Designing a minibinder against a Mesorhizobium DUF1330 protein

The target is a DUF1330 domain-containing protein from an unclassified Mesorhizobium. Its site is a mostly helical surface, against which an 83-residue minibinder lays its beta strands.

Target sequence: MYLVQILLPCSDNRGQPFAQEDFDRVKEELASRFEGVTAYLQAPADGLWKKGAESNADKIVIFEVMANEVDLSDWRGRRIALERWFRQEKVVIRYMPITLV

Starting binder: DNDGLHFIIILPFSDGSKIDMDVFVEKTKNGKYNVVIFALIKSKKKSKIASFKFKGLKNEKEIIEAIEKAIEKAIEILEKLKQ

Co-folded model of the target and the binder:
Amino acid sequence: MYLVQILLPCSDNRGQPFAQEDFDRVKEELASRFEGVTAYLQAPADGLWKKGAESNADKIVIFEVMANEVDLSDWRGRRIALERWFRQEKVVIRYMPITLV
Amino acid sequence: DNDGLHFIIILPFSDGSKIDMDVFVEKTKNGKYNVVIFALIKSKKKSKIASFKFKGLKNEKEIIEAIEKAIEKAIEILEKLKQ
Repeated sequence: MYLVQILLPCSDNRGQPFAQEDFDRVKEELASRFEGVTAYLQAPADGLWKKGAESNADKIVIFEVMANEVDLSDWRGRRIALERWFRQEKVVIRYMPITLV
Repeated sequence: DNDGLHFIIILPFSDGSKIDMDVFVEKTKNGKYNVVIFALIKSKKKSKIASFKFKGLKNEKEIIEAIEKAIEKAIEILEKLKQ
């Protein structure tokens, strides 16, 4: 079994935050294909929420999916589509083997 | 490693909605084709991402038919978003 992670920025390259709907669409497509989908915000700092471009520039959204197999063609296609839609040169998708207890 | 085909289909509509599709075509080891499509479907109010997968396609005709079916499904989703 595998854990797959998608790392997306909270703001575009001009410092404008993406809308919550942008992330909701990603989660919904993943949920339509996979049973276990979790999305969470990862902030680099002290645990206090910050407003403004600086705080958004350091934050990422992580989507996690558990899957019995990793179809690389599917994930590469999803990565390329996300790069276009989020206007990113590189979206990180990574996976690792996991064992459930 | 494979020389899979990737292309984009954009369908703009007069009401300002659109469908934006990334189409991936891959030839499999047994000489058949797989098609994977990722669609961003936008109305004025709402949007959705959908994916479509077609495996074991025999030839170009079936690839075209799969893409046409994905477009039909994406239009159906778009109409639901407008409701």

On the target, the site comprises R25, V26, E28, E29 and R33 in one helical stretch, S73, D74, R76, G77, R78, I80, A81, R84 and W85 in another, and the loop residue D71. Every structure and outcome here reflects a computer prediction of the interface rather than a laboratory measurement. Each round makes one substitution in the incumbent, the best binder so far, and only a predicted improvement is carried forward.

Round 1. I49->L changes a residue on the binder's fourth strand that rests against target R25, V26, E29 and W85. The variant is predicted to bind more weakly. Leucine reaches the same residues, so the contacts alone do not explain the loss. Isoleucine's beta branching may suit the strand, or the shape of this patch, better.

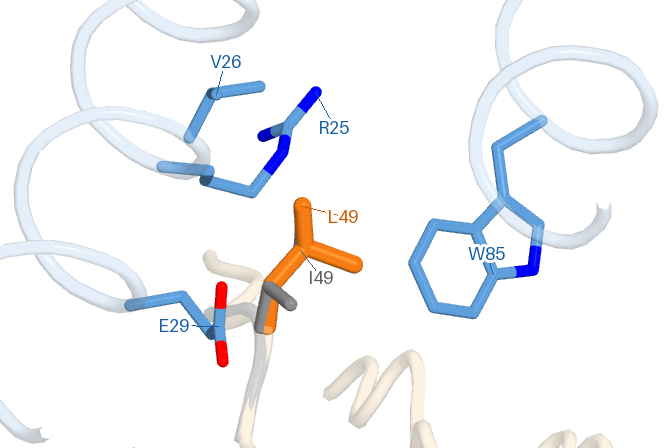
I49->L beside target R25, V26, E29 and W85, with the old side chain in gray, the new one in orange and target residues in blue. These views use one predicted model apiece and draw its polar contacts as dashes; some don't hold up in repeat predictions, and the text doesn't count them.

Round 2. On the binder's second strand, E26->T replaces a glutamate that hydrogen bonds to target S73. Predicted binding is essentially unchanged. Threonine only grazes S73, while binder K53 gains a salt bridge to target D74. Either the hydrogen bond is worth little or the new pairing makes up for it.

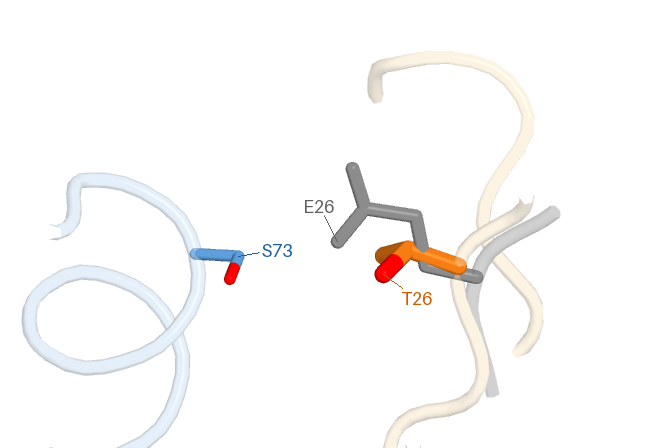
E26->T next to target S73.

Round 3. S47->G removes a fourth-strand side chain that lies against target R25 and hydrogen bonds to it. The predicted effect is positive, and this variant becomes the incumbent. Glycine makes little contact with R25, and binder K42 now sits near that arginine, which would normally be repulsive. Neither change explains the gain, though glycine's flexibility might let the backbone settle more comfortably.

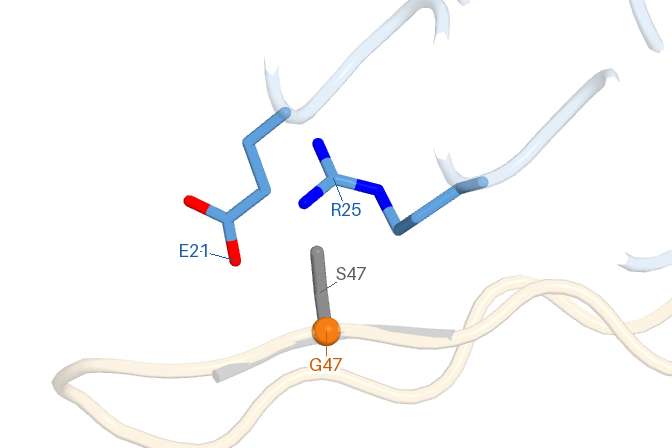
S47->G with target E21 and R25.

Round 4. I8->D puts an acid on the binder's first strand, where isoleucine leans on target R84. This design is predicted to bind more weakly than the incumbent. Aspartate keeps the contact and even adds a salt bridge. However, binder D20 and D22 already pair with R84, so another carboxylate may cost more in charge crowding and lost hydration than it returns.

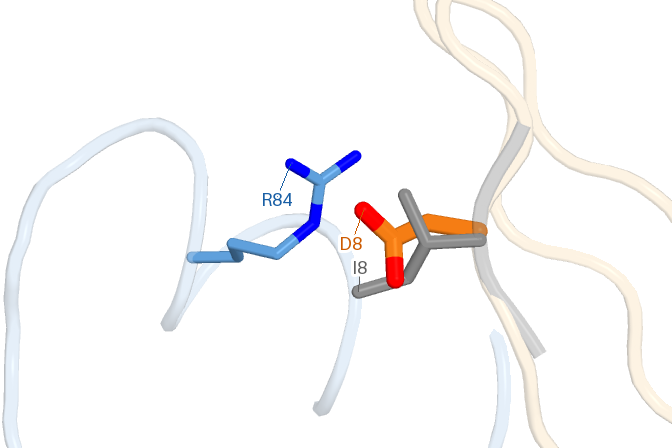
I8->D alongside target R84.

Round 5. F38->N swaps a third-strand aromatic ring for a small amide, at a position touching target D74, G77, R78, A81 and W85. The predicted effect is strongly negative. The binder can no longer be placed reliably on the target, so its new contacts are unknown. Target G77 and A81 are small and probably leave a hollow that phenylalanine fills and a short polar side chain cannot.

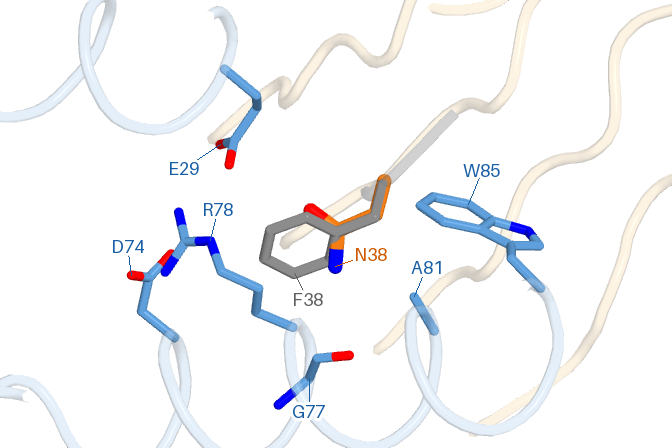
F38->N, with the variant laid onto the earlier design's pose, among target D74, G77, R78, A81 and W85.

Round 6. F38->Y adds a hydroxyl to the same ring, which sits among target D74, G77, R78, A81 and W85. The variant is predicted to bind far more weakly. Tyrosine hydrogen bonds to D74, including its backbone, and still lies against the others, so the contacts look deceptively good. A plausible reading is that the hollow cannot take the extra length and polarity without strain.

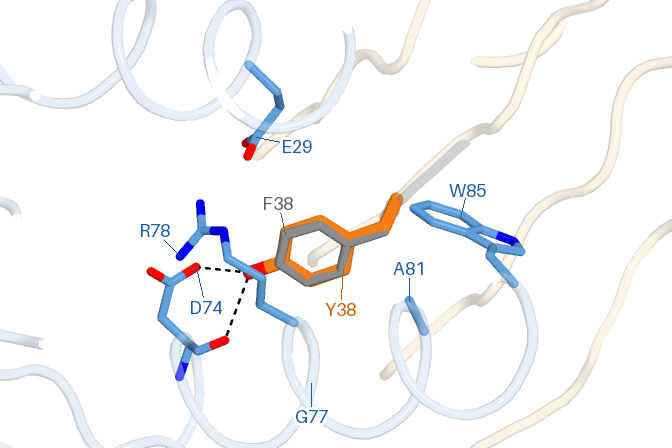
F38->Y surrounded by target D74, G77, R78, A81 and W85.

Round 7. I8->L tries an isomer of the first-strand isoleucine that rests on target R84. The prediction hardly moves, and isoleucine stays. Leucine makes the same contact. Taken with the aspartate result, this suggests that nonpolar character matters more here than exact branching, perhaps because it complements the hydrocarbon part of the arginine.

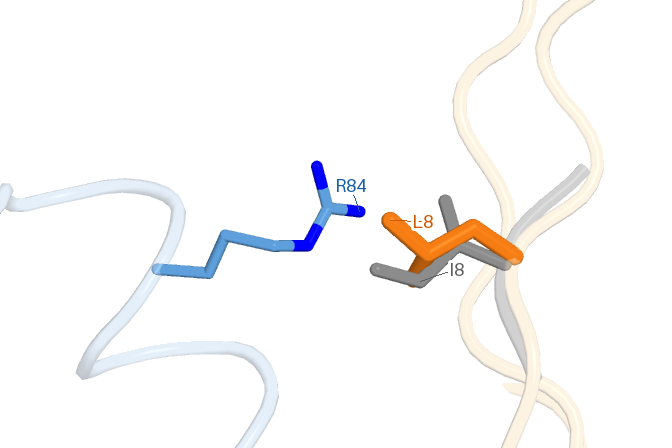
I8->L beside target R84.

Round 8. K46->L replaces a fourth-strand lysine that has no consistent partner on the target. The predicted effect is neutral. Leucine just brushes target R25, and probably buries too little surface for its hydrophobicity to pay off.

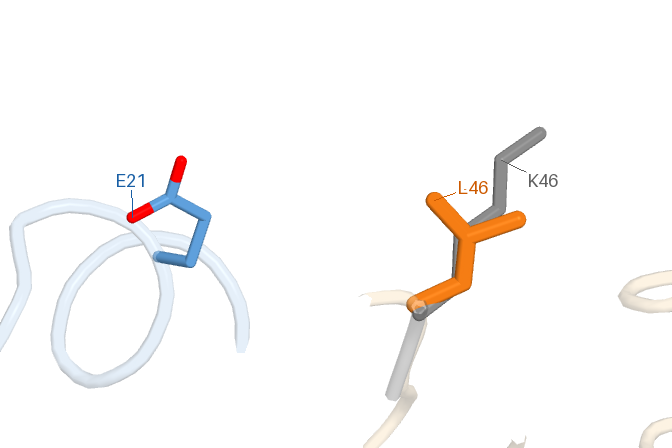
K46->L with target E21.

Round 9. A39->K introduces a long, charged side chain on the third strand, where alanine has only slight contact with target W85. Predicted binding weakens. Lysine is no more engaged with W85, but things shift elsewhere: binder S51 loses its backbone hydrogen bond to target R33, binder K55 loses its salt bridge to target D71, and binder K53 approaches the like-charged R33. These changes may outweigh the relief of binder K42 moving away from target R25.

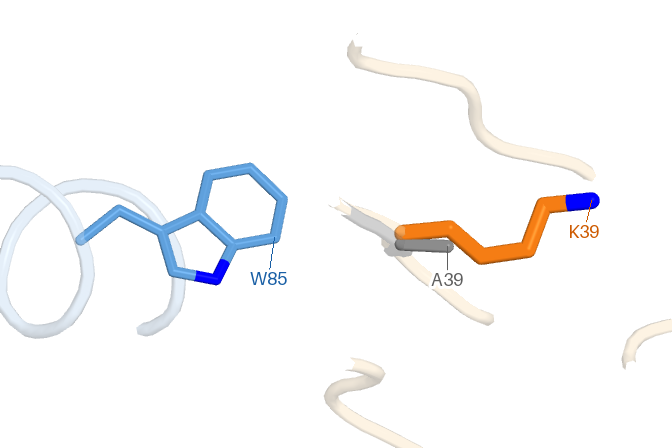
A39->K near target W85.

Round 10. K48->W places a bulky aromatic on the fourth strand, in place of a lysine that skims target R25. Here the predicted effect is negative. Tryptophan settles against target E28, and binder K42 again leaves the vicinity of R25. The contacts give no clear cause, though a charged patch is probably a poor home for an indole, and the lost positive charge may have complemented E28.

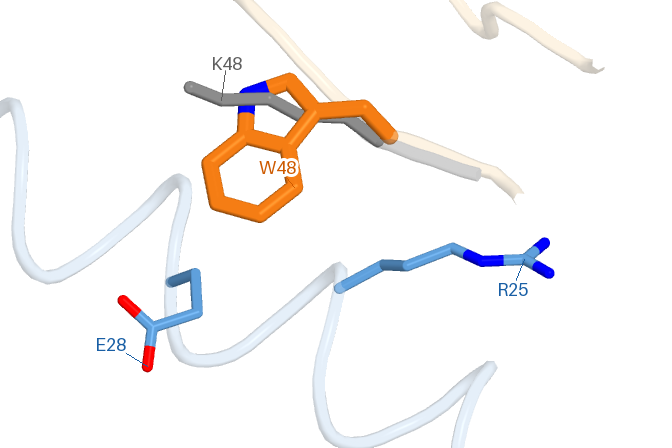
K48->W with target R25 and E28.

Round 11. K53->L removes a fourth-strand charge. This lysine lies by target R33 and D71 in the starting design, but in the incumbent it rests on target D74 and forms a salt bridge with it. The variant is predicted to bind more tightly and takes over as incumbent. Leucine only grazes R33, and the backbone hydrogen bond from binder S51 to R33 disappears, so no added contact accounts for the gain. Removing a positive charge near that arginine may be worth more than the salt bridge.

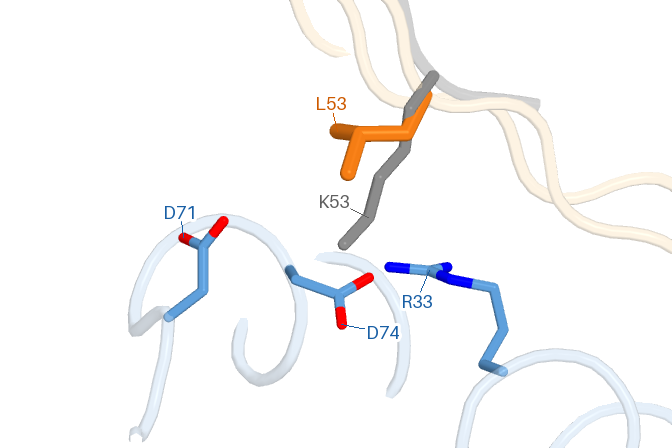
K53->L among target R33, D71 and D74.

Round 12. D22->I replaces a second-strand aspartate that touches target A81 and pairs with the charge of target R84. Against the new incumbent, predicted binding is level, so aspartate remains. Isoleucine gives up the salt bridge and lies on target I80 and A81. Binder H6 also reaches I80, and binder V36 takes over the contact with target D74 from binder F38. The added packing seems to balance the lost charge pair.

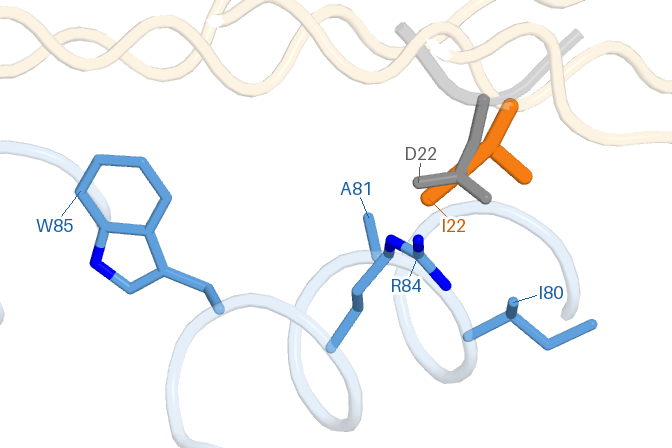
D22->I facing target I80, A81, R84 and W85.

Round 13. G56->N adds a side chain at a fourth-strand position with no stable target contact. No real change in binding is predicted. Asparagine finds no partner either, presumably because the position lies outside the interface.

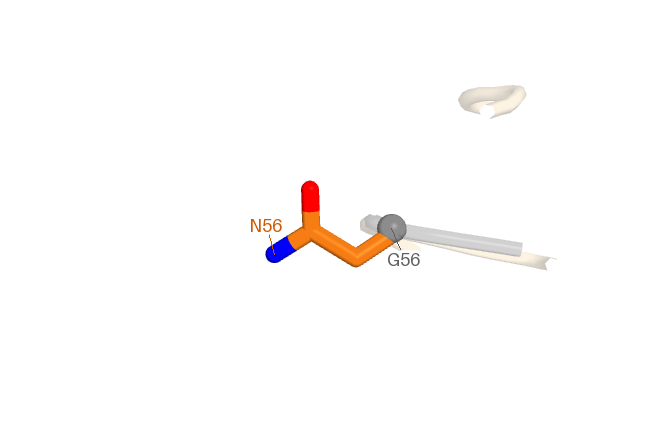
G56->N, with no target residue close enough to draw.

Round 14. K48->R exchanges one basic residue for another, where the binder's lysine now lightly touches target R25 and E28. The predicted effect is negligible. Arginine keeps the same glancing contacts. Compared with tryptophan, this suggests that a flexible, positive side chain suits the position, with little to choose between lysine and arginine.

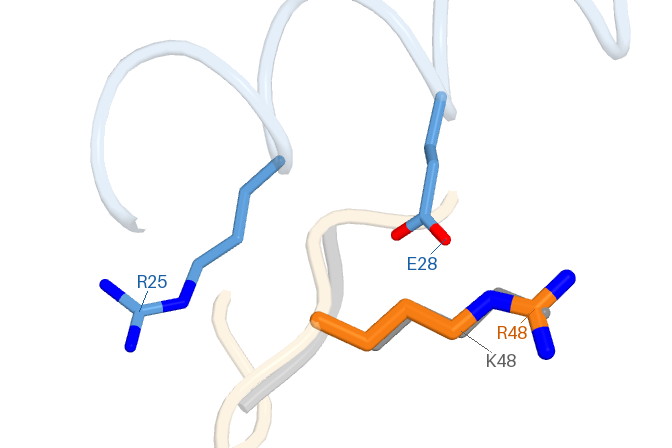
K48->R beside target R25 and E28.

Round 15. L40->I moves the branch point of a third-strand side chain that sits against target W85. The variant is predicted to bind more weakly. Isoleucine still meets W85, so the difference is finer than the contacts show. Branching next to the backbone may present a less complementary surface to the indole.

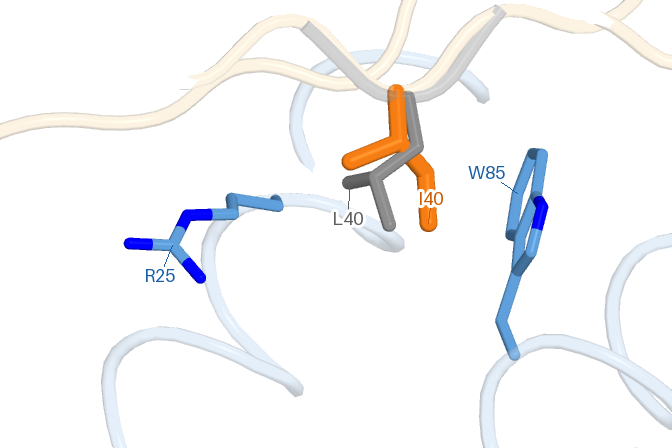
L40->I with target R25 and W85.

Round 16. F38->I puts an aliphatic side chain in place of the binder ring that spans target D74, G77, R78, A81 and W85. Predicted binding falls sharply. Isoleucine holds on to R78, A81 and W85 but loses D74 and G77, while binder V36 picks up target S73 and D74. Together with asparagine and tyrosine, this points to a need for phenylalanine's particular reach, flatness and nonpolar tip.

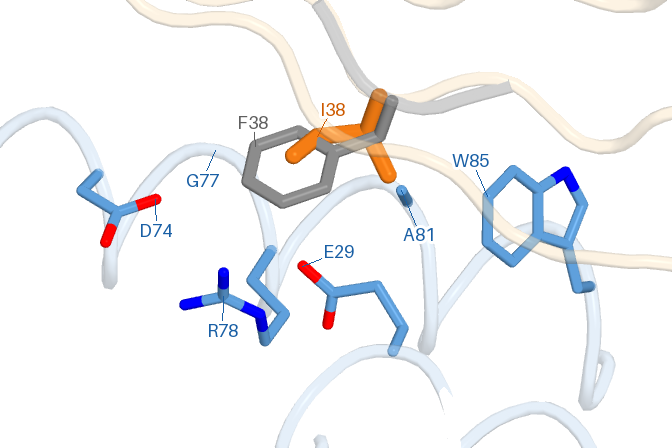
F38->I amid target D74, G77, R78, A81 and W85.

Round 17. L40->G removes the side chain of the binder leucine that rests on target W85. The predicted effect is negative. Glycine scarcely reaches the tryptophan, and a new contact between binder L53 and target R33 apparently does not compensate. As with isoleucine, the likely problem is poorer coverage of W85, and glycine may also loosen the strand.

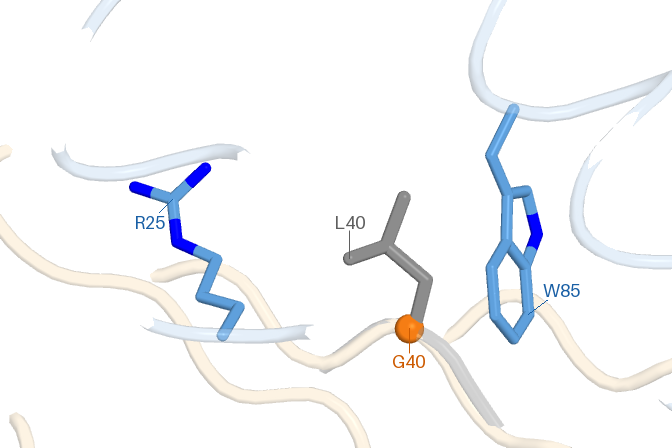
L40->G near target R25 and W85.

Round 18. D1->E lengthens the binder's N-terminal residue, which sits in a loop and makes faint contact with target R76 and I80. The variant is predicted to bind about as well as the incumbent. Glutamate has no lasting target contact, suggesting that this end of the chain contributes little.

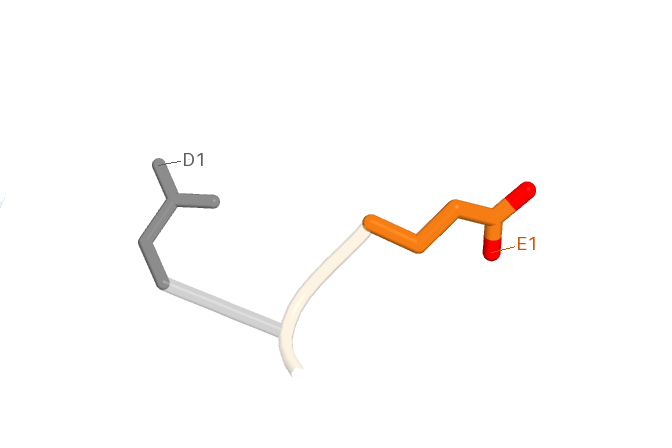
D1->E, with the old binder laid onto the new pose and no target residue near enough to draw.

Round 19. F24->Y adds a hydroxyl to a second-strand ring lying over target G77 and I80. The predicted effect is neutral, and the incumbent stands. Tyrosine keeps those contacts and extends to target R76. Binder H6 meets I80, while binder D22 rests on target R84 and hydrogen bonds to target W85. This position seems to have room for a hydroxyl, although the extra contacts bring no predicted benefit.

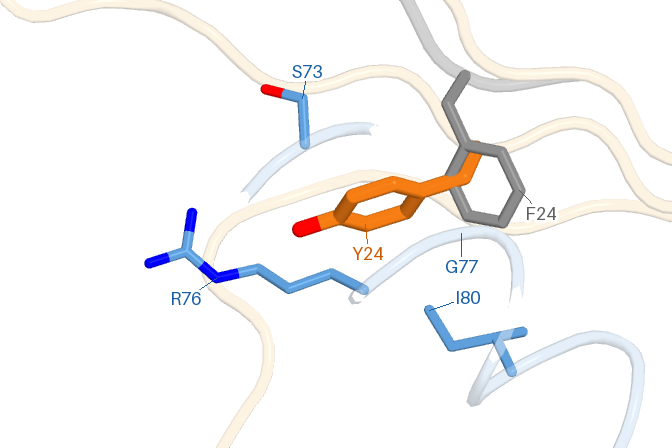
F24->Y with target S73, R76, G77 and I80.

The best design overall carries S47->G/K53->L. It is predicted to bind far more tightly than the starting binder, and its interface is modelled with confidence.

Final binder: DNDGLHFIIILPFSDGSKIDMDVFVEKTKNGKYNVVIFALIKSKKKGKIASFLFKGLKNEKEIIEAIEKAIEKAIEILEKLKQ

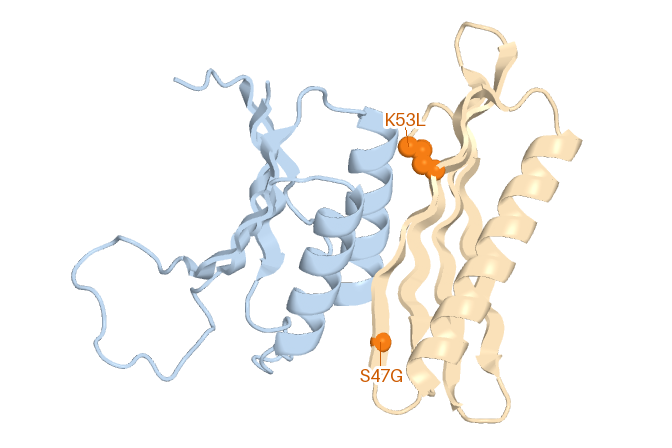
The whole final complex, with the target in pale blue, the binder in pale orange and the side chains that differ from the start as orange spheres.

For this target, the predictions favor a closely fitted nonpolar center over its G77, A81 and W85. Binder position 38 is the most sensitive of those tested and calls for phenylalanine. Leucine at binder position 40 and isoleucine at 49 also cover the tryptophan, and swapping either for the other isomer weakens predicted binding. There is more latitude at binder position 24, which takes phenylalanine or tyrosine, and at 8, which takes isoleucine or leucine.

Around that center, binder D20 and D22 pair with target R84, binder K55 pairs with target D71, binder S51 hydrogen bonds to target E29 and R33, and binder E26 to target S73. Of these binder residues only D22 and E26 are tested, and each accepts a replacement. The predicted gains come from leucine at binder position 53, near target R33, and glycine at 47, whose backbone hydrogen bonds to target R25 in the final model.

On the binder, the predictions argue against reshaping the nonpolar center, or placing aspartate at 8, lysine at 39 or tryptophan at 48. They also give little reason to chase hydrogen bonds or salt bridges for their own sake, since both retained substitutions remove a side chain that makes one.